Antibody mutations against a Fis family regulator

A tryptophan on a beta strand, with helices and several glutamates nearby, marks this site on a Fis family transcriptional regulator from Marinomonas. The binder is an antibody Fv. Every structure here is a model, and every verdict on binding comes from a computed assessment of the interface rather than a measurement.

The target sequence, possibly one domain of the protein: MVESSREVTLPACSSLLCIFMKKSDKKIDNALRSALTNVCEAALGKVDGFVWLTHVVNYNAFPNSLKIICVFETDEALANAIGAKQDDFFYLLINRELSAVNIQLNKLRQQVGFDTEEACERSHGGKWNERLAKLQPSMKLH

The starting design: VH: EVKLQESGPSLVKPSQTLSLTCSVTGDSITSDRWSWIRQFPGNRLEYMGFVSYSGSTYYNPSLKSRISITRDTSKNQYYLDLNSVTTEDTAVYYCANRRLSYWGQGTTVTVSS VL: DIELTQSPATLSVTPGNSVSISCRASQSLLIFYGRESLFWYQQKSHESPRLLIKYARILVSGIPSRFSGSGSGTDFTLSINSVETEDLAVYFCQQRHENGLTFGGGTKLEIK

Modelled complex:
Amino acid sequence: MVESSREVTLPACSSLLCIFMKKSDKKIDNALRSALTNVCEAALGKVDGFVWLTHVVNYNAFPNSLKIICVFETDEALANAIGAKQDDFFYLLINRELSAVNIQLNKLRQQVGFDTEEACERSHGGKWNERLAKLQPSMKLH
Amino acid sequence: EVKLQESGPSLVKPSQTLSLTCSVTGDSITSDRWSWIRQFPGNRLEYMGFVSYSGSTYYNPSLKSRISITRDTSKNQYYLDLNSVTTEDTAVYYCANRRLSYWGQGTTVTVSS
Amino acid sequence: DIELTQSPATLSVTPGNSVSISCRASQSLLIFYGRESLFWYQQKSHESPRLLIKYARILVSGIPSRFSGSGSGTDFTLSINSVETEDLAVYFCQQRHENGLTFGGGTKLEIK
Repeated sequence: MVESSREVTLPACSSLLCIFMKKSDKKIDNALRSALTNVCEAALGKVDGFVWLTHVVNYNAFPNSLKIICVFETDEALANAIGAKQDDFFYLLINRELSAVNIQLNKLRQQVGFDTEEACERSHGGKWNERLAKLQPSMKLH
Repeated sequence: EVKLQESGPSLVKPSQTLSLTCSVTGDSITSDRWSWIRQFPGNRLEYMGFVSYSGSTYYNPSLKSRISITRDTSKNQYYLDLNSVTTEDTAVYYCANRRLSYWGQGTTVTVSS
Repeated sequence: DIELTQSPATLSVTPGNSVSISCRASQSLLIFYGRESLFWYQQKSHESPRLLIKYARILVSGIPSRFSGSGSGTDFTLSINSVETEDLAVYFCQQRHENGLTFGGGTKLEIK
């Protein structure tokens, strides 16, 4: 599988990896990606400094394994958003969109995190696959 | 307001080292990463490299054997050294932050005998 | 190493008309949820480049709304609606990937 610079989820996807996915996990994966696409598009229109999000998941421990990372351009942009309570906007939006596809997170606020391009560049040279790997130390293939 | 200003010689002889200084005002040099970019005759832009928060560097592979970017946090300045220049190194040299949201005015450097 | 190919190299337009400038990346810049690290710059004669569009589509504060960015993956477009005489400039796309950074070859916009 070709590794995406901003995608850690299985799959940043090769045809072979998609073929090996269980049918039930593929349905959940499709629903999850649809919901997170809606989250991203709504947040891009409303939250200044937000640029993209990603998720990390292990379907053998779903839904508790799901981590969603909302990425801002700069540390200052994130600090301003938190000061304006826009982290609450993300929590509500993510909960709404996941609920619409029958996904419930038991510890939503622990499963949603915020990060910045600046932080990744500072600590990992901008290599998101390396930075995000620390969120799931026991990842298989991804 | 962050401002960047390039300084250094406008004429350098072939085989010598081109040395430039970027002075940063309005922010601490340790709060961002700082780049050098050059623009050749004919408008082509080339990213040369940057110095990071920690003082570590990235260099464009095309320049890696010849380039050095350093900084002096007490003077709030960072520097470009480009070794063994040829006429092909004639360009306008810019300093900028890593995200290229702040640029200096540029300084023209001519490499000729 | 991601190459950016801009077209056209030169574009001539009458004020009030609209133009589009193309930037094509040698590899996809697509990310799954968000905006590609593709940026547009304007450079007027004897000036340094100025950022117009960040992350393919986001207009920088203070830039006139007649500028917009679009596209995804490998194909990106800078659009200028109702070109004004002060838009005479060279326009560059630029991408950022890990530590690396490359520019397109530039498009010179001429005003008739």

Numbering runs sequentially along each chain, not by an antibody scheme. Binder residues are marked heavy or light, and all others are the target's. The parent sequence is the best design so far.

At the start, CDR-L1 lies along the strand carrying the tryptophan, W52, with light Y33 reaching toward a helix. Heavy R33, heavy R99 and light R96 form salt bridges with target E121.

What happens with heavy R98G and light F32Y?

Result: The predicted effect is positive, and both mutations are carried forward. Light Y32 keeps an aromatic ring, adds a hydroxyl and rests against V8 instead of E7. Heavy position 98 has no steady contact either way, though glycine may alter the shape of CDR-H3. Elsewhere, heavy Y53 gains packing with E121 and light E98 leaves K127. Either mutation could be responsible.

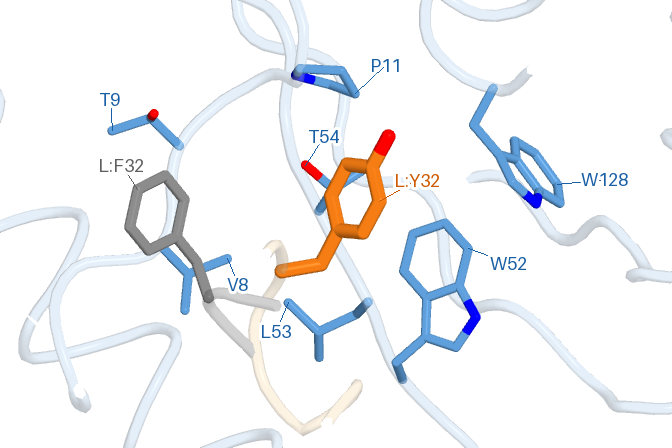
Light F32Y near target V8, W52 and W128, with the old side chain gray, the new one orange and target residues blue. Throughout, dashed lines are the polar contacts of just the one model drawn; only those that persist from model to model count as bonds in the text.

How do light R35K, light H97R and light N99D fare?

Result: This variant is predicted to bind better and becomes the parent sequence. Where light R35 only grazed V51 and W52, the lysine lies against W52 and forms a salt bridge with E117. Light D99 pairs with K127, where asparagine had no steady partner, and light position 97 still has none. The pose shifts, and light Y55 gains a hydrogen bond to E117. The new charge pairs plausibly help, but no mutation is isolated.

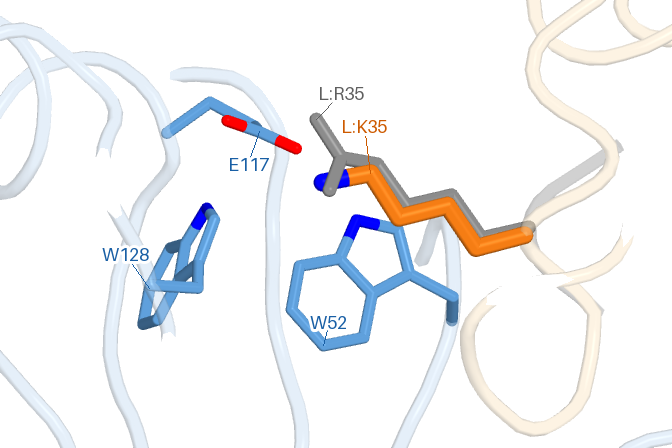
Light R35K with target W52, E117 and W128.

What about light E36Q with light R57K?

Result: The predicted effect is positive, so both join the parent sequence. Light position 36 has no steady contact before or after, and light position 57 merely loses a glancing touch on L44. The contacts do not explain the gain.

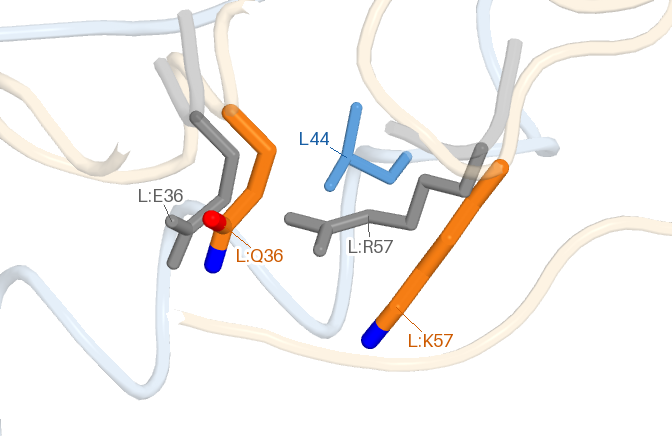
Light R57K and light E36Q with target L44.

What follows from heavy D32S, heavy R99M and light Y33M?

Result: Predicted binding is far worse, and the parent sequence stays. Light Y33 nestles among V2, helix residues R33, L36, T37 and C40, and strand residues L53, T54 and H55. Methionine keeps the backbone hydrogen bond to L53, but packs only against R33, L36 and L53 and loses the hydrogen bond to H55. Heavy M99 gives up arginine's packing and hydrogen bond with E117. These losses seem to outweigh any relief from removing heavy D32's negative charge beside E121.

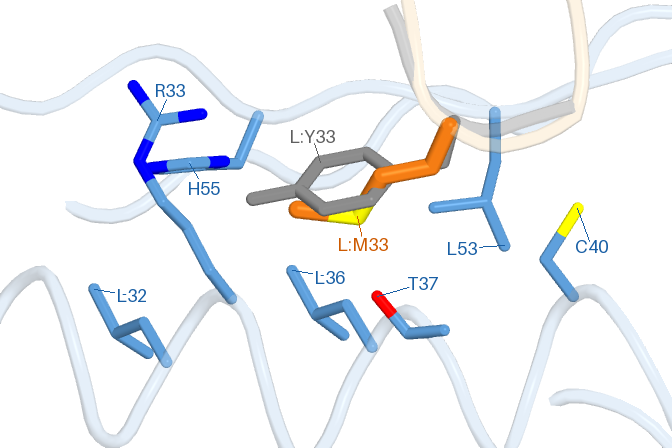
Light Y33M among target R33, L36, L53 and H55.

Where do light L30F, light Y33N and light K35R lead?

Result: The predicted effect is strongly negative, and none is kept. In the parent sequence, light L30 rests on V2 and E3, and light Y33 spans helix and strand. Asparagine is probably too small and polar for that space, but the variant has no reliable pose in which to check.

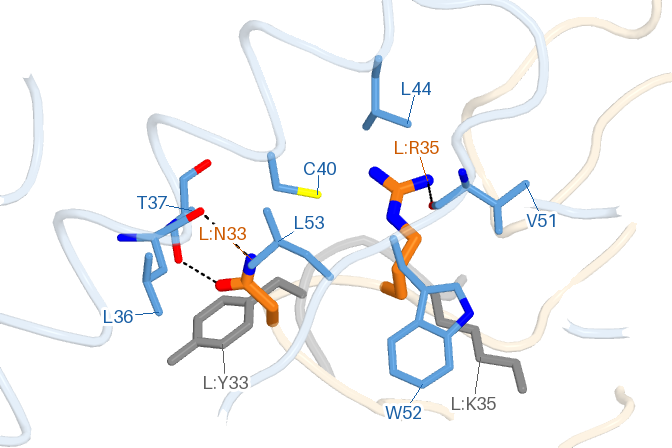
Light Y33N and light K35R near target L36, C40, W52 and L53.

And if light K35R is paired with heavy D32A?

Result: Predicted binding is about the same, so the parent sequence stands. Arginine reproduces lysine's packing with W52 and salt bridge to E117. Alanine removes the like charge near E121, and heavy R99 gains contact with E73. Unless opposing effects cancel, either positive residue suits light position 35, which points to the other mutations in the previous variant's decline.

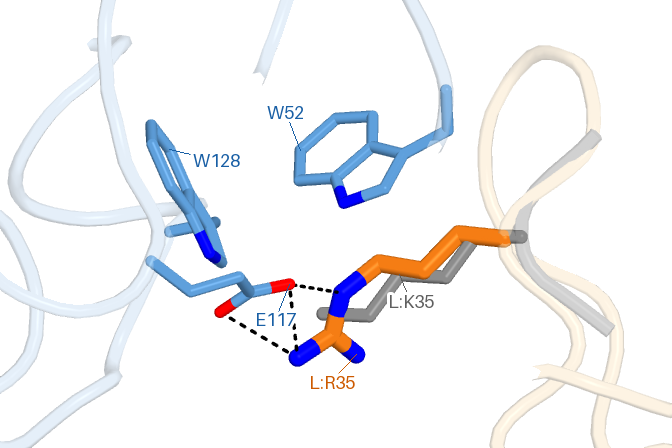
Light K35R with target W52, E117 and W128.

What do heavy S31V, heavy R33K and light Y33L do?

Result: The variant is predicted to bind far worse and is set aside. Heavy K33 preserves the salt bridge to E121 and the hydrogen bond to the G125 backbone, while heavy V31 loses only a brush with R122. Light L33 holds on to just L36 and L53 and cannot hydrogen-bond to H55. Losing the tyrosine is the likeliest cause, despite new contacts from heavy R99 to E73 and light I58 to L44.

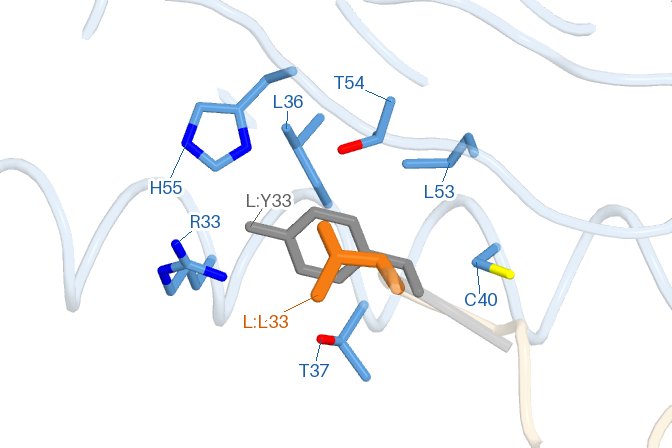
Light Y33L among target L36, T37, L53 and H55.

How does light Y33R fare alongside light K35G?

Result: The predicted effect is strongly negative, and both are dropped. No dependable pose emerges. Glycine has no side chain to reach W52 or E117, and arginine would bring positive charge near target R33, so either could hurt.

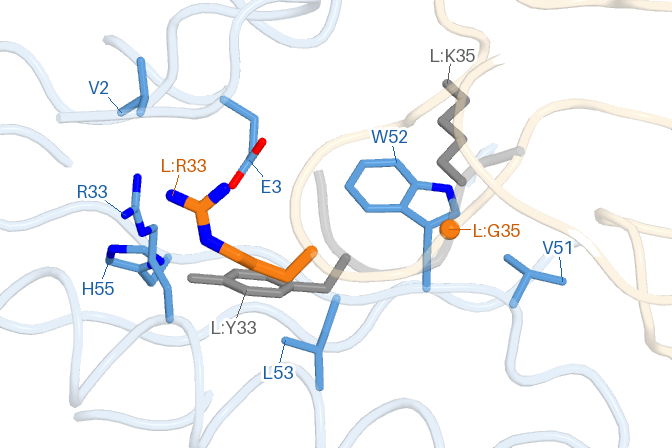
Light Y33R and light K35G near target R33, W52, L53 and H55.

What comes of heavy D32N, heavy Y53R and light S28L?

Result: This variant is predicted to bind worse, leaving the parent sequence in place. Heavy R53 retains tyrosine's packing with E121 and R122 and adds a hydrogen bond to the R122 backbone. Heavy N32 removes a like charge near E121, and light position 28 stays out of contact. The pose shifts, bringing light Y55 against W52, but these contacts offer no clear reason for the decline.

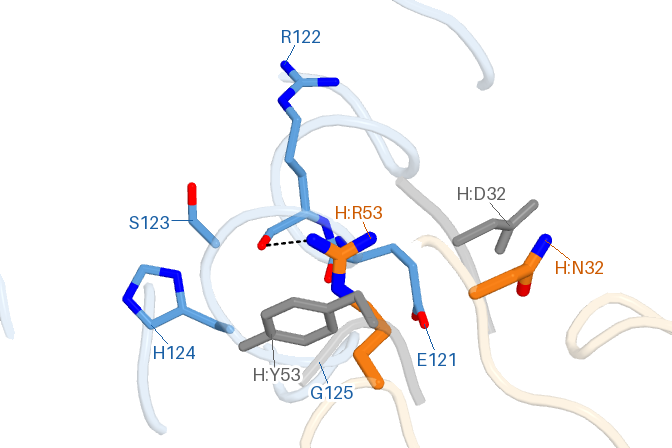
Heavy Y53R and heavy D32N beside target E121, R122 and G125.

What if phenylalanines arrive together, as light L30F, light Y32F and light K35F?

Result: Far worse binding is predicted, and none is retained. In the parent sequence, light Y32 now sits against W52, T54, W128 and L132. The variant removes its hydroxyl, enlarges the residue beside V2 and E3, and erases the charge that pairs with E117. With the pose uncertain, these possible causes cannot be separated.

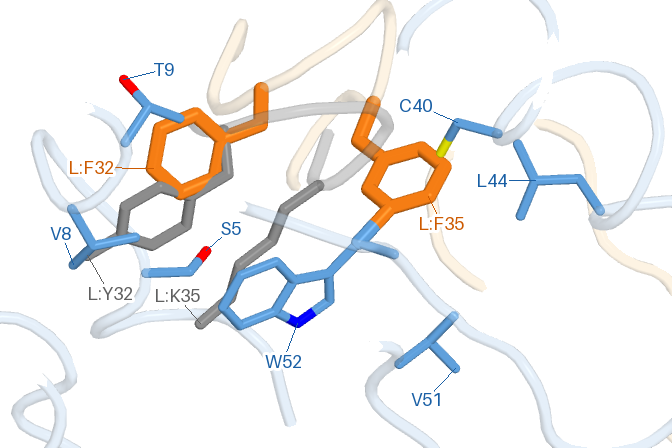
Light Y32F and light K35F near target V8, L44, V51 and W52.

What is the effect of light Y33T with light G34K?

Result: It is predicted to be strongly negative, and the parent sequence is unchanged. Threonine lacks tyrosine's reach, and lysine may crowd the spot where light G34 skims C40, V51 and W52. Both ideas are inferences, since the binder cannot be placed confidently.

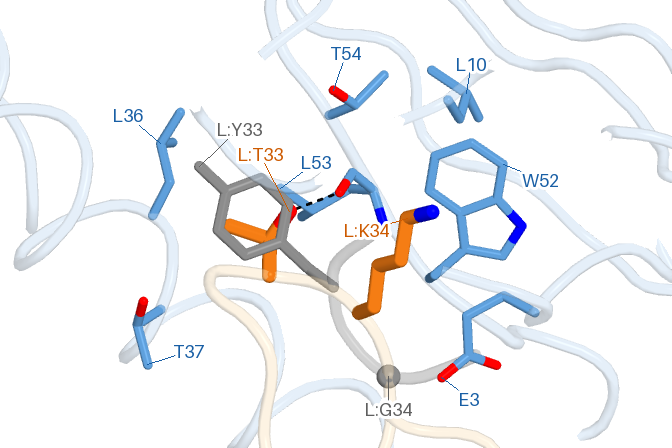
Light Y33T and light G34K near target L36, T37, W52 and L53.

How about light K35V and light Y55W?

Result: The variant is predicted to bind far worse and is discarded. Valine cannot form lysine's salt bridge with E117, and tryptophan may be too bulky where light Y55 meets V51. There is no trustworthy pose to confirm either explanation.

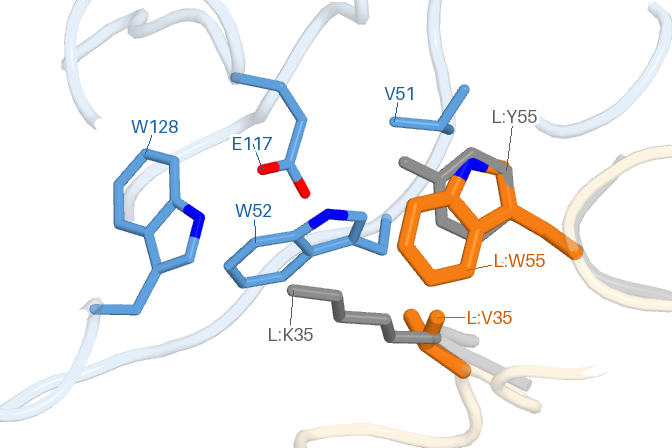
Light K35V and light Y55W, laid onto the earlier design's pose, with target V51, W52 and E117.

What do light L30V and light Y33D bring?

Result: The predicted effect is strongly negative, so neither is kept. The pose is unresolved. Valine shortens the side chain facing V2 and E3, while aspartate would put a charge beside L36 and L53, where shedding its water is probably costly.

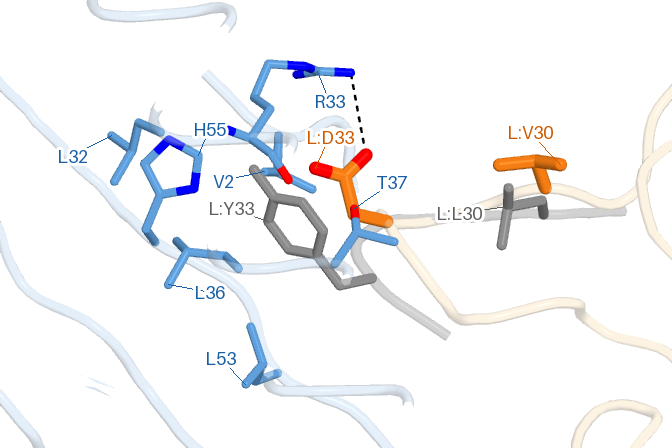
Light Y33D and light L30V near target V2, R33, L36 and H55.

Where do heavy R99N, light L30R and light Y33Q take the design?

Result: Predicted binding is far worse, and the parent sequence remains. The side chains that met E117, the target's N-terminus and the space between helix and strand all change at once. Glutamine can form hydrogen bonds but lacks a broad ring, which may matter, although no reliable pose shows the new contacts.

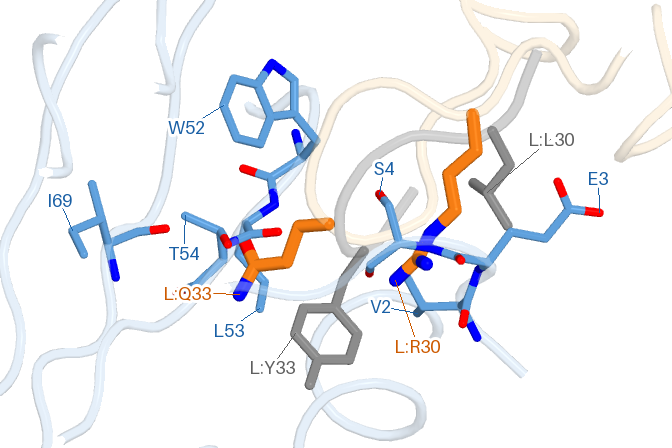
Light Y33Q and light L30R, laid onto the earlier design's pose, with target V2, E3, L53 and T54.

What happens with light S28G and light D99V?

Result: The predicted effect is strongly negative, and both are left behind. Valine loses light D99's salt bridge to K127, while light position 28 has no steady contact either way. The charge pair therefore looks valuable, though glycine could also loosen CDR-L1.

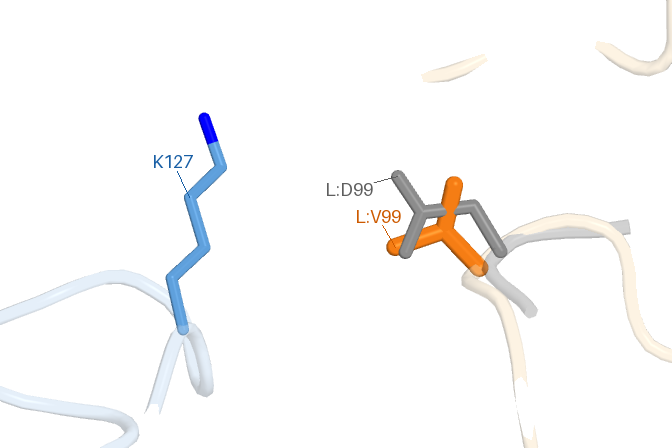
Light D99V with target K127.

How does light L30F do in company with light Y33E?

Result: This variant is predicted to bind far worse and is not adopted. Glutamate forms a salt bridge with target R33 but loses tyrosine's other packing and its hydrogen bonds to L53 and H55. The binder takes a different pose, with light position 30 against E7 and W52 instead of V2 and E3. A charge pair apparently cannot make up for the lost fit.

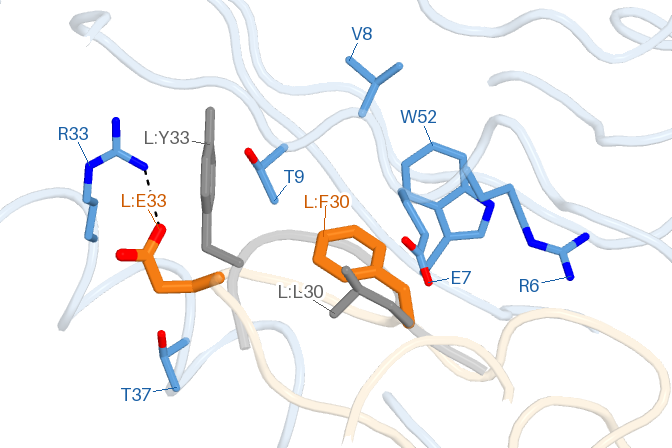
Light Y33E and light L30F with target E7, R33 and W52, the old binder laid onto the new pose.

What about light L30G with light Y55F?

Result: Far worse binding is predicted, and the parent sequence holds. The pose shifts, light G30 loses V2 and E3, and light F55 no longer rests on V51. These flanking contacts seem to matter even with light Y33 present, though their separate contributions are unknown.

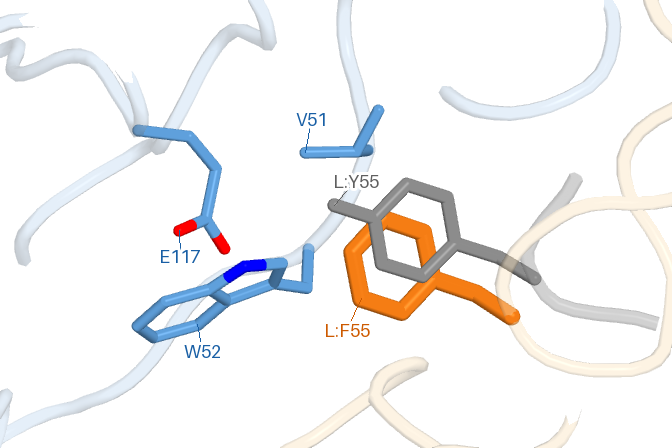
Light Y55F with target V51, W52 and E117.

The best design overall comes from the third variant and carries heavy R98G with light F32Y, R35K, E36Q, R57K, H97R and N99D. It is predicted to bind far better than the start, with a confidently modelled interface.

Its sequence: VH: EVKLQESGPSLVKPSQTLSLTCSVTGDSITSDRWSWIRQFPGNRLEYMGFVSYSGSTYYNPSLKSRISITRDTSKNQYYLDLNSVTTEDTAVYYCANGRLSYWGQGTTVTVSS VL: DIELTQSPATLSVTPGNSVSISCRASQSLLIYYGKQSLFWYQQKSHESPRLLIKYAKILVSGIPSRFSGSGSGTDFTLSINSVETEDLAVYFCQQRREDGLTFGGGTKLEIK

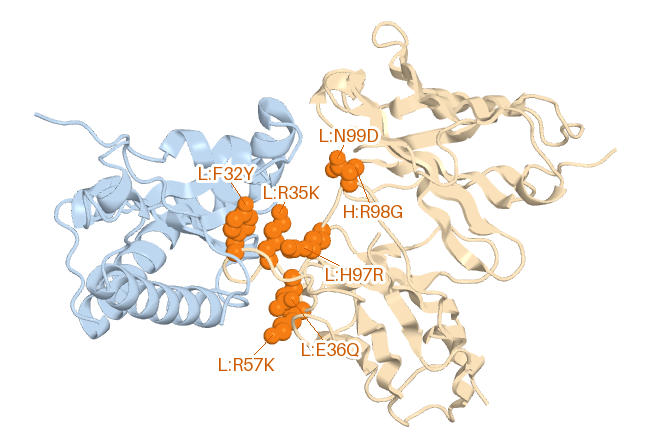
The whole final complex, with the target pale blue, the binder pale orange and side chains that differ from the start as orange spheres.

So what does this target want? The predictions favor tyrosine at light position 33, filling the space between helix and strand and hydrogen-bonding to L53 and H55. Every variant replacing it is predicted to bind far worse, though each carries other mutations too. Around it, the favored design places light L30 against V2 and E3, light Y32 against W52 and W128, and light Y55 and light I58 against V51.

The predictions also favor complementary charges: lysine or arginine at light position 35 for E117, aspartate at light position 99 for K127, and positive side chains at heavy position 33 for E121 and light position 54 for E73, with heavy R99 reaching the E117 backbone. They discourage combinations that trade the central tyrosine for an aliphatic, small polar or charged residue, strip the charge from light position 35 or 99, or alter the close-fitting side chains at light positions 30 and 55.